Stepwise redesign of a minibinder against a lipocalin-like protein

The target is a lipocalin-like domain-containing protein from the Terrabacteria group.

Target sequence: MERRTPFVGTWDVVSSPDFDYDYLSMEVAPYVRLRQEGGRIVGNYQVGLQTGNLDGWLEGADRVVFSFEGMDELDPVNGAGTLSLKDDRLTFVLRYHQGDGFTYECERRR

Starting binder sequence: MTPEEWARMEAIRPEFLYLLANFKEIVLKLKGGIELTEEEERFKREHEPRFEELRKEMKFFVEKLMPNRRR

Structure prediction before any mutation:
């Protein structure tokens, strides 16, 4: 990729409609870390006891569509999701294969 | 959660997370058909009953932290 996207960096998860922050921060400060590899957006995350890697691409200027794989506690999980950027705030959505969708609101780590 | 429940969760959290990290590695090996080392077998034997107790207790607390969701 010729240009650095505004997605690149580390984003702190600050809230979720789906989980109390005390769950999100149970093991580590919850985050999603993004980097650009050629035409791909790749990264890793931890939110509570859920961890994983994601790999996706830009859809327009302010959206990434990705697939992910990881763990929920001891269970292997996978699915698809989106990253949406507005006013330096990131909305991170994980939709589990044959499961629920979860939304996390993030702020850029300075 | 009540103050007593918060205190209990905080008290068990370090041991729970320590055991979880170790059992993640063991579970991945077993799923892959990889034989455990002698040290891993000993760890599993020594800690599995305690870990299962903590998992049940932690599940109770985690469910209270997901008021609009279930797993």
């Amino acid at each position: 990729m010729e240009r650095r996207t505004p997605f690149v960096g580390t984003w702190d998860v600050v809230s979720s409609p789906d989980f109390d922050y005390d769950y999100l921060s149970m093991e580590v400060a919850p985050y999603v870390r993004l980097r650009q590899e050629g035409g791909r957006i790749v990264g890793n995350y931890q939110v509570g006891l859920q961890t994983g890697n994601l790999d996706g691409w830009l859809e327009g200027a302010d959206r990434v569509v990705f697939s992910f794989e990881g763990m929920d506690e001891l269970d292997p999980v996978n699915g698809a999701g989106t990253l949406s950027l507005k006013d330096d705030r990131l909305t991170f959505v994980l939709r589990y294969h044959q499961g629920d969708g979860f939304t996390y609101e993030c702020e850029r780590r300075r | 959660m009540t103050p007593e429940e918060w205190a209990r969760m905080e008290a068990i959290r370090p041991e729970f997370l320590y055991l979880l990290a170790n059992f993640k590695e063991i579970v991945l090996k077993l799923k892959g058909g990889i034989e455990l080392t002698e040290e891993e077998e000993r760890f599993k034997r020594e800690h599995e009953p305690r870990f299962e107790e903590l998992r049940k207790e932690m599940k109770f607390f985690v469910e209270k932290l997901m008021p609009n969701r279930r797993r």

Every structure described here, and every gain, loss or lack of change in binding, is a computed estimate rather than a measurement.

1. The replacement Leu65→His, in helix 2 of the binder, makes predicted binding weaker. Leucine lies against target Asp20, Asp22 and Tyr23, and its backbone forms a hydrogen bond with that of Asp20. Histidine loses the bond and only grazes Asp20, which suggests that its flat, polar ring fits this site poorly. The starting design remains the running best.

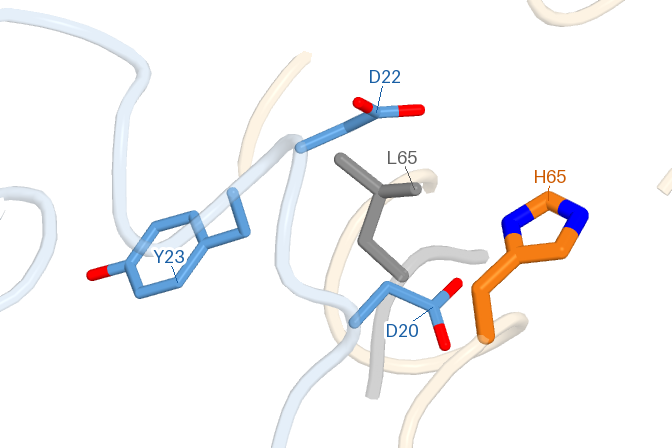
Leu65→His beside target Asp20, Asp22 and Tyr23, with the old side chain in gray, the new one in orange and target residues in blue. These views use one predicted model apiece and draw its polar contacts as dashes; the text counts only contacts that most of the models share.

2. Lys24→Arg, in helix 1, is predicted to boost binding. Lysine simply rests on target Leu74, whereas arginine forms a salt bridge with target Glu27 and hydrogen bonds to the target backbone at Leu49 and Glu73. Nearby, binder Val27 shifts from target Leu74 to Met71. Since the charge is unchanged, the gain probably comes from the broad guanidinium group, which can reach several acceptors at once. This mutant becomes the running best.

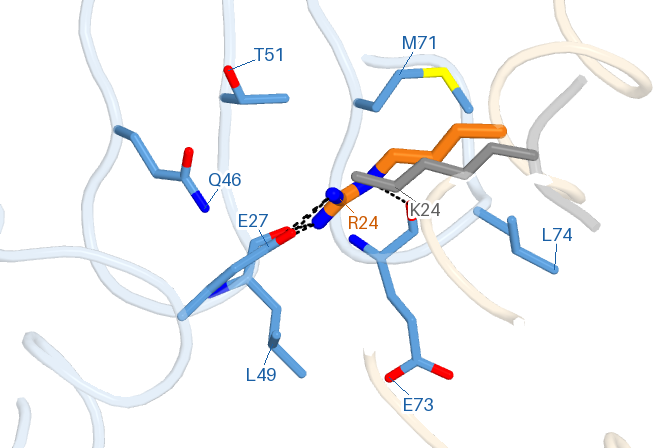
Lys24→Arg among target residues including Glu27, Leu49, Glu73 and Leu74.

3. A mutant combining Arg24→Leu in helix 1 with Met58→Tyr and Leu65→Asn in helix 2 is far inferior by the score. The calculation cannot place it reliably on the target, so its contacts are unknown. It gives up the arginine that pairs with target Glu27, the methionine against target Met26 and the leucine beside target Tyr23. The loss cannot be assigned to any one replacement, and none is kept.

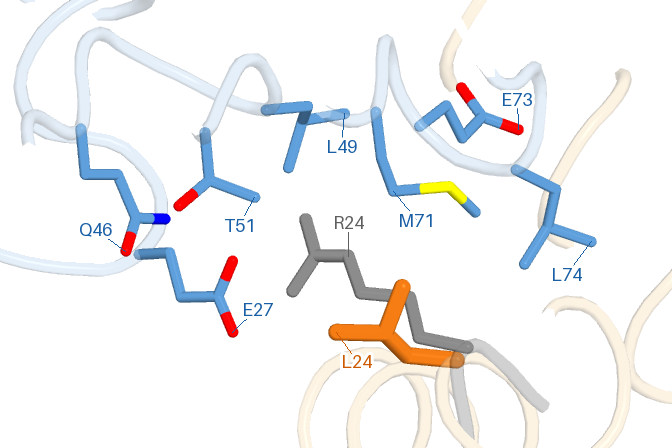
Arg24→Leu, with the mutant laid onto the earlier design's pose, near target Glu27, Leu49, Glu73 and Leu74.

4. With Arg24→Tyr alone, predicted binding is much weaker. The ring settles against target Met71 and Leu74, but the salt bridge and the hydrogen bonds to the target backbone disappear. Binder Phe23 and Arg55 also lose touch with target Leu74, as does binder Val27 with target Met71. Aromatic packing appears to be a poor substitute for a positive group beside the acidic Glu27 of the target, and Arg24 stays.

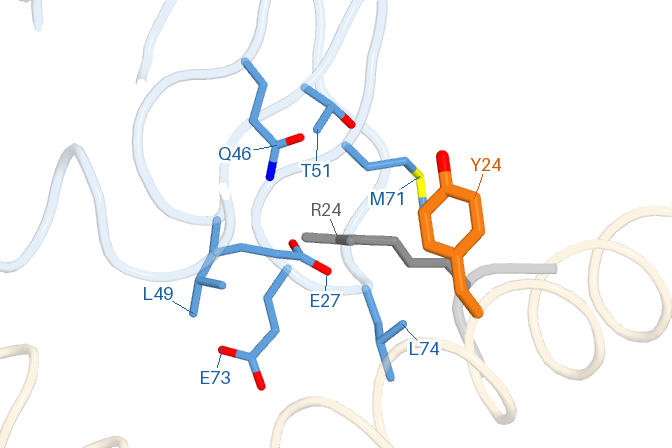
Arg24→Tyr with target Glu27, Met71, Glu73, Leu74 and their neighbors.

5. Pro67→Lys, in the loop after helix 2, is favored by the calculation. Proline has no lasting contact with the target. Lysine lies along target Pro17, Asp18 and Phe19, forms a hydrogen bond to the backbone of Ser16, and joins Asp18 in a backbone-to-backbone hydrogen bond. Proline lacks an amide hydrogen and restricts the chain, so removing it plausibly lets the binder loop pair with the target loop. Lys67 joins Arg24 in the running best.

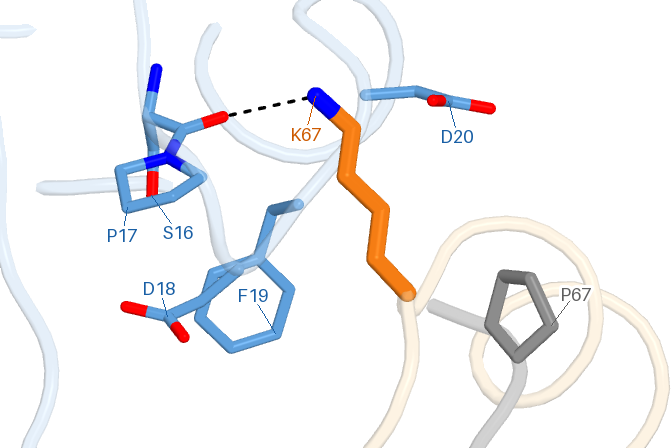
Pro67→Lys alongside the target segment from Ser16 to Asp20.

6. Lys44→Tyr, in helix 2, leaves predicted binding about the same. Neither side chain makes steady contact with the target. Elsewhere, binder Arg24 loses its hydrogen bond to the backbone of target Glu73, and binder Arg55 moves off target Leu74, at no evident cost. The replacement is not carried forward.

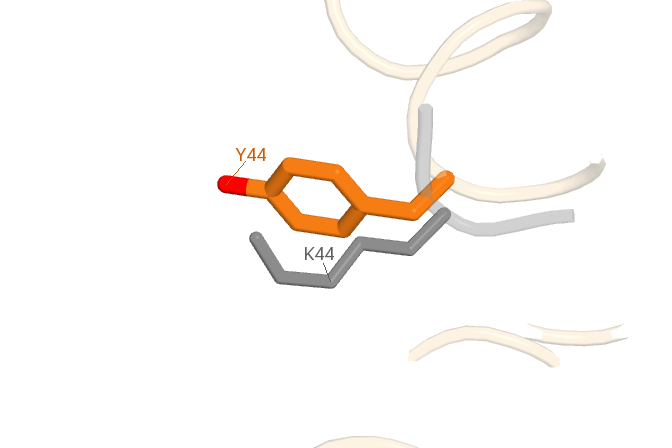
Lys44→Tyr, with no target residue close enough to be drawn.

7. The calculation is indifferent to Trp6→Arg, in helix 1. Tryptophan leans on target Asp22, and arginine forms a salt bridge with the same residue. The charges are complementary, but the ion pair may only just repay the lost packing and the cost of shedding water. The running best keeps Trp6.

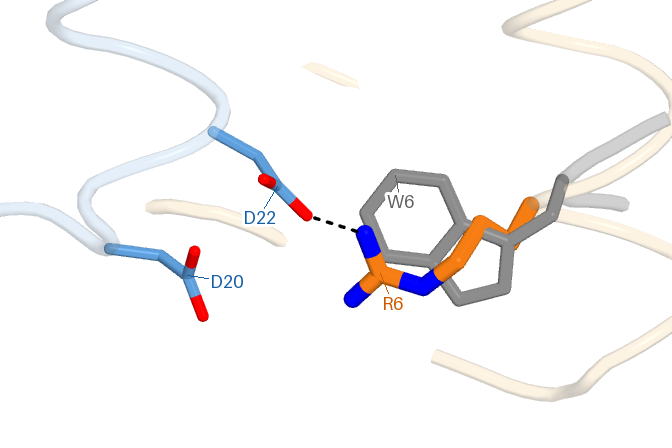
Trp6→Arg near target Asp20 and Asp22.

8. Asn68→Gln, in the binder's terminal loop, is level with the running best by the score. The replacement lengthens an amide side chain by one carbon, and neither version engages the target in a sustained way. Asn68 is retained.

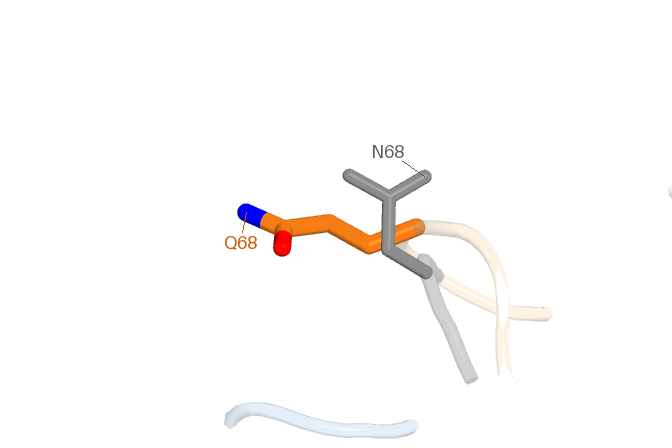
Asn68→Gln, with no target residue within drawing range.

9. Together, Arg55→Trp and Met58→Ile in helix 2 and Arg70→Gln in the loop are predicted to destabilize the complex. Tryptophan covers target Glu73 and Leu74 but cannot reproduce arginine's salt bridge to Glu73, which now pairs with binder Lys59 and loses contact with binder Leu20. Isoleucine gives up methionine's contact with target Met26 and scarcely reaches Leu49. Glutamine only brushes target Asp18, Asp100 and Gly101, while binder Arg24 gains contact with target Met71. Lost packing may contribute to the decline, but the replacements are not separated here, and all are dropped.

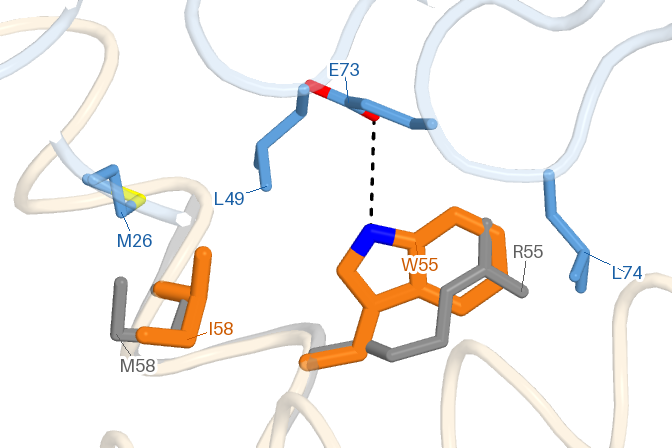
Arg55→Trp and Met58→Ile facing target Met26, Leu49, Glu73 and Leu74.

10. Lys67→Leu has little effect on predicted binding. Leucine loses the hydrogen bond to target Ser16 but preserves the backbone bond with Asp18 and the packing along Pro17, Asp18 and Phe19. Target Glu73 also gains a contact with binder Phe16 and loses its hydrogen bond from binder Arg24. The earlier gain at position 67 therefore seems to come from backbone pairing and packing more than from lysine's charge. Lys67 stays.

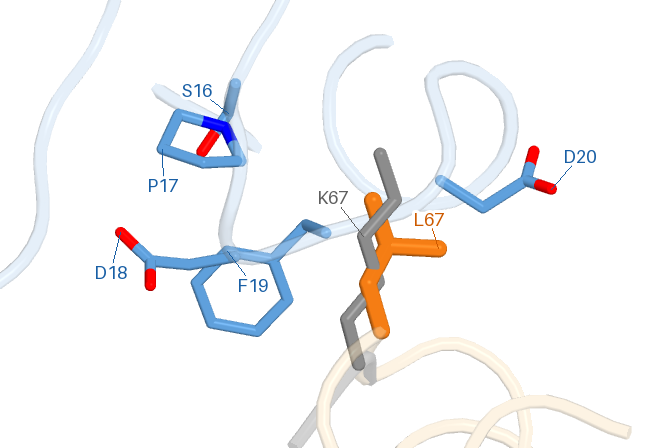
Lys67→Leu next to target Ser16, Pro17, Asp18, Phe19 and Asp20.

11. Leu65→Ile is predicted to diminish binding sharply. Isoleucine touches target Phe19 in place of Asp20, Asp22 and Tyr23, and the backbone bond to Asp20 is gone. The disturbance spreads to binder Lys67, which loses its packing on target Pro17 and Asp18 and its backbone bond with Asp18, although binder Arg69 gains packing there. Isoleucine branches closer to the backbone than leucine does, and this may push the adjoining loop out of register. Leu65 is kept.

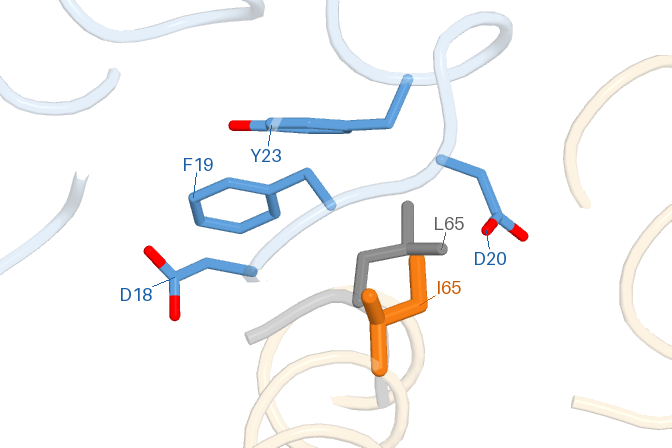
Leu65→Ile, with the old binder laid onto the new pose, near target Asp18, Phe19, Asp20 and Tyr23.

12. Leu65→Tyr is disfavored by the calculation. Tyrosine retains the backbone bond with target Asp20 and still meets Asp20, Asp22 and Tyr23. Binder Arg24 loses its hydrogen bond to target Glu73, but that also happens in neutral mutants, so the contacts do not explain the result. The larger ring may simply fit less comfortably than leucine. The running best is unchanged.

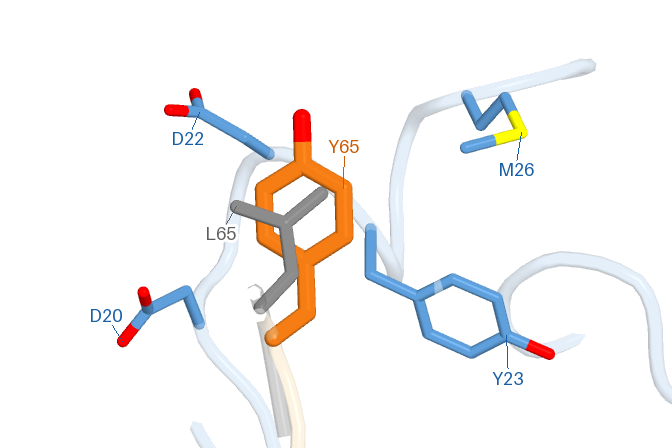
Leu65→Tyr beside target Asp20, Asp22, Tyr23 and Met26.

13. A mutant combining Trp6→Arg and Lys31→Gly in helix 1 with Phe51→Ile in helix 2 is superior by the score. Arg6 again trades packing on target Asp22 for a salt bridge. Position 31 lets go of target Pro76 and position 51 of target Leu74, and neither finds a new partner. Binder Arg55 adds a salt bridge to target Asp75, while binder Arg24 loses its bond to the backbone of target Glu73. Because Trp6→Arg alone is neutral, the gain presumably needs one or both of the other replacements, perhaps through a small shift in how the helices sit. All three enter the running best.

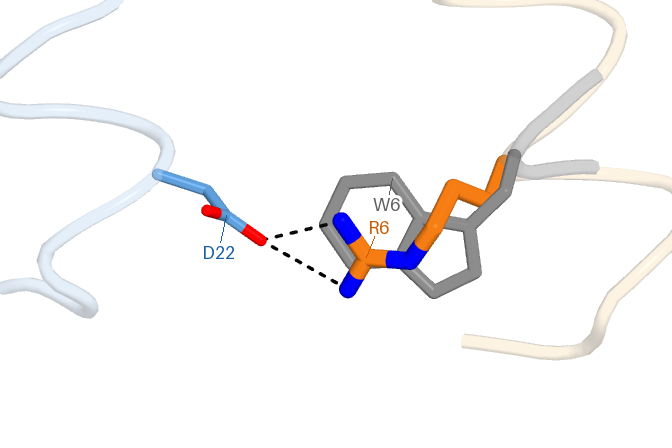
Trp6→Arg opposite target Asp22.

14. Predicted binding is weaker with Phe16→His, in helix 1. Phenylalanine makes a nonpolar contact with target Leu49. Histidine instead forms a hydrogen bond to target Glu73, against which binder Arg55 now also packs. The new bond must compete with water and is apparently worth less than covering Leu49, so Phe16 stays.

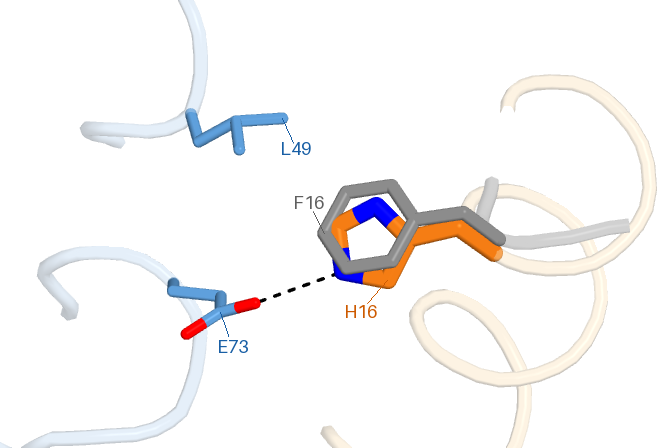
Phe16→His near target Leu49 and Glu73.

15. Arg69→Tyr, in the terminal loop, is neither favored nor disfavored by the calculation. Arginine's salt bridge with target Asp18 is lost, and tyrosine finds no steady partner. An ion pair so near the end of the chain may be too mobile to contribute much. The running best retains Arg69.

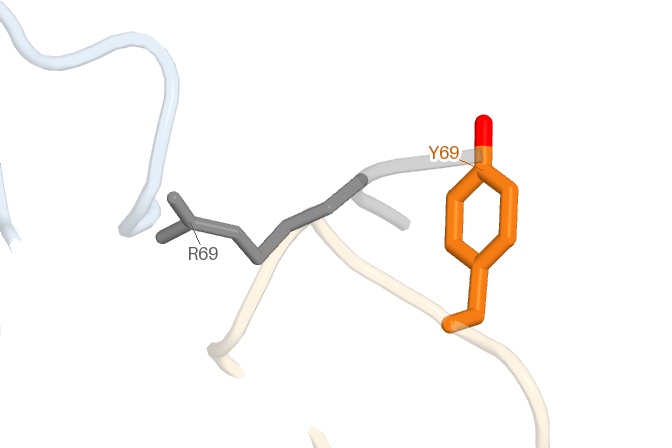
Arg69→Tyr, with the old binder laid onto the new pose and no target residue near enough to be drawn.

16. Leu20→Gln, in helix 1, is predicted to destabilize the complex greatly. Both side chains sit against target Glu73 and Leu74, and binder Arg24 even gains contact with target Met71, so the pattern of contacts does not account for the loss. A likely cause is the burial of a polar amide, without a hydrogen-bond partner on the target, where leucine offers a nonpolar surface. Leu20 is kept.

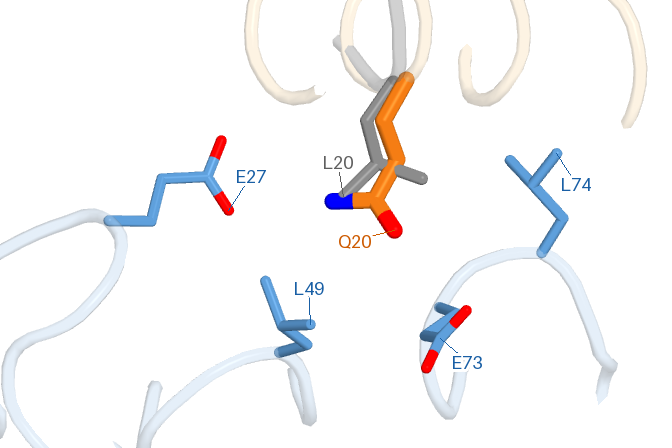
Leu20→Gln among target Glu27, Leu49, Glu73 and Leu74.

17. Arg55→Asn leaves predicted binding essentially unchanged. The shorter side chain gives up the salt bridges to target Glu73 and Asp75 and only skims Glu73 and Leu74. Binder Phe23, Arg24 and Val27 also come away from target Leu74. In exchange, binder Lys59 pairs with target Glu73, binder Ile51 reaches target Leu74, and binder Val27 meets target Pro76. This rearrangement may offset the losses. The running best keeps Arg55.

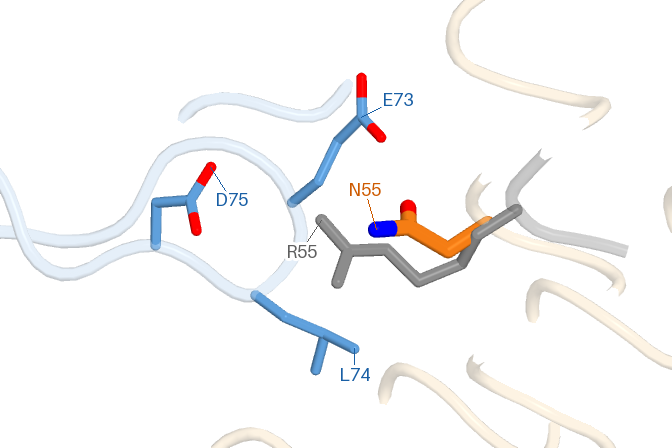
Arg55→Asn facing target Glu73, Leu74 and Asp75.

18. Lys67→Tyr is on a par with the running best by the score. Tyrosine lacks the hydrogen bond to target Ser16, but it keeps the backbone bond with Asp18 and extends the packing on Pro17, Asp18 and Phe19 to Asp20. The similar showing of lysine, leucine and tyrosine supports the view that the backbone matters more here than the kind of side chain. Lys67 is retained.

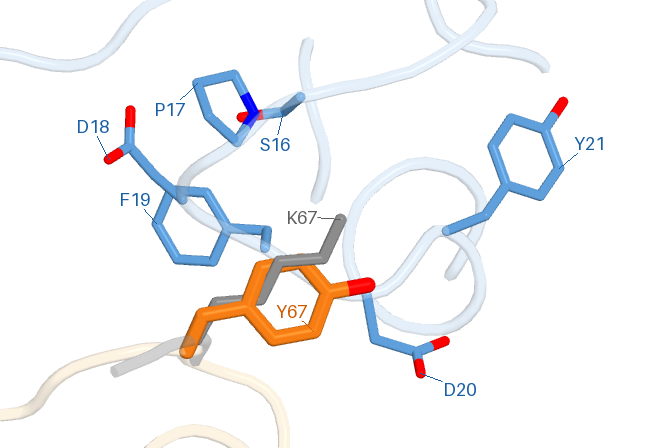
Lys67→Tyr alongside the target segment from Ser16 to Tyr21.

The best design overall is mutant 13, which carries Trp6→Arg, Lys24→Arg, Lys31→Gly, Phe51→Ile and Pro67→Lys. Its predicted binding is far stronger than that of the starting design, and its interface is modelled with confidence.

Final binder sequence: MTPEERARMEAIRPEFLYLLANFREIVLKLGGGIELTEEEERFKREHEPRIEELRKEMKFFVEKLMKNRRR

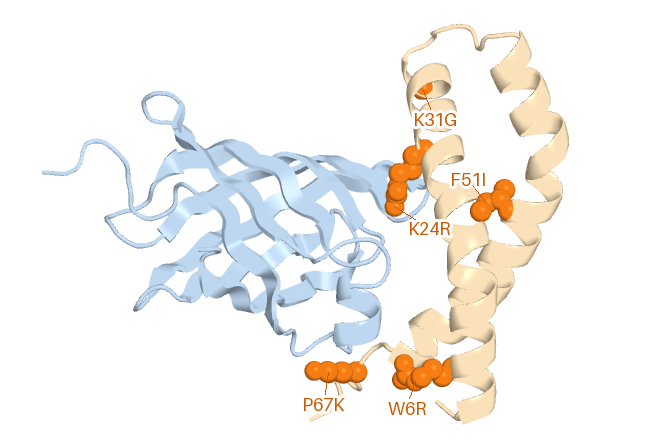
The whole final complex, with the target in pale blue, the binder in pale orange and the side chains that differ from the start as orange spheres.

Against this target, the predictions favor a binder that combines nonpolar packing, a well-placed positive charge and backbone pairing. On helix 1, they favor Phe16 against target Leu49, Leu20 against target Glu73 and Leu74, and Arg24 paired with target Glu27. The polar replacements tried at binder positions 16 and 20 are disfavored, as are lysine and tyrosine at 24. Although the target surface is acidic, not every salt bridge appears to count: those from binder positions 6, 55 and 69 can each be added or removed with little predicted effect. Gly31 and Ile51 are supported only as a set with Arg6.

Along the target stretch from Ser16 to Tyr23, the predictions favor backbone hydrogen bonds from binder position 65 to target Asp20 and from binder position 67 to target Asp18. Position 65 calls for leucine, with histidine, tyrosine and especially isoleucine best avoided. Position 67 accepts charged, aliphatic and aromatic side chains about equally, and the residue to avoid there is proline.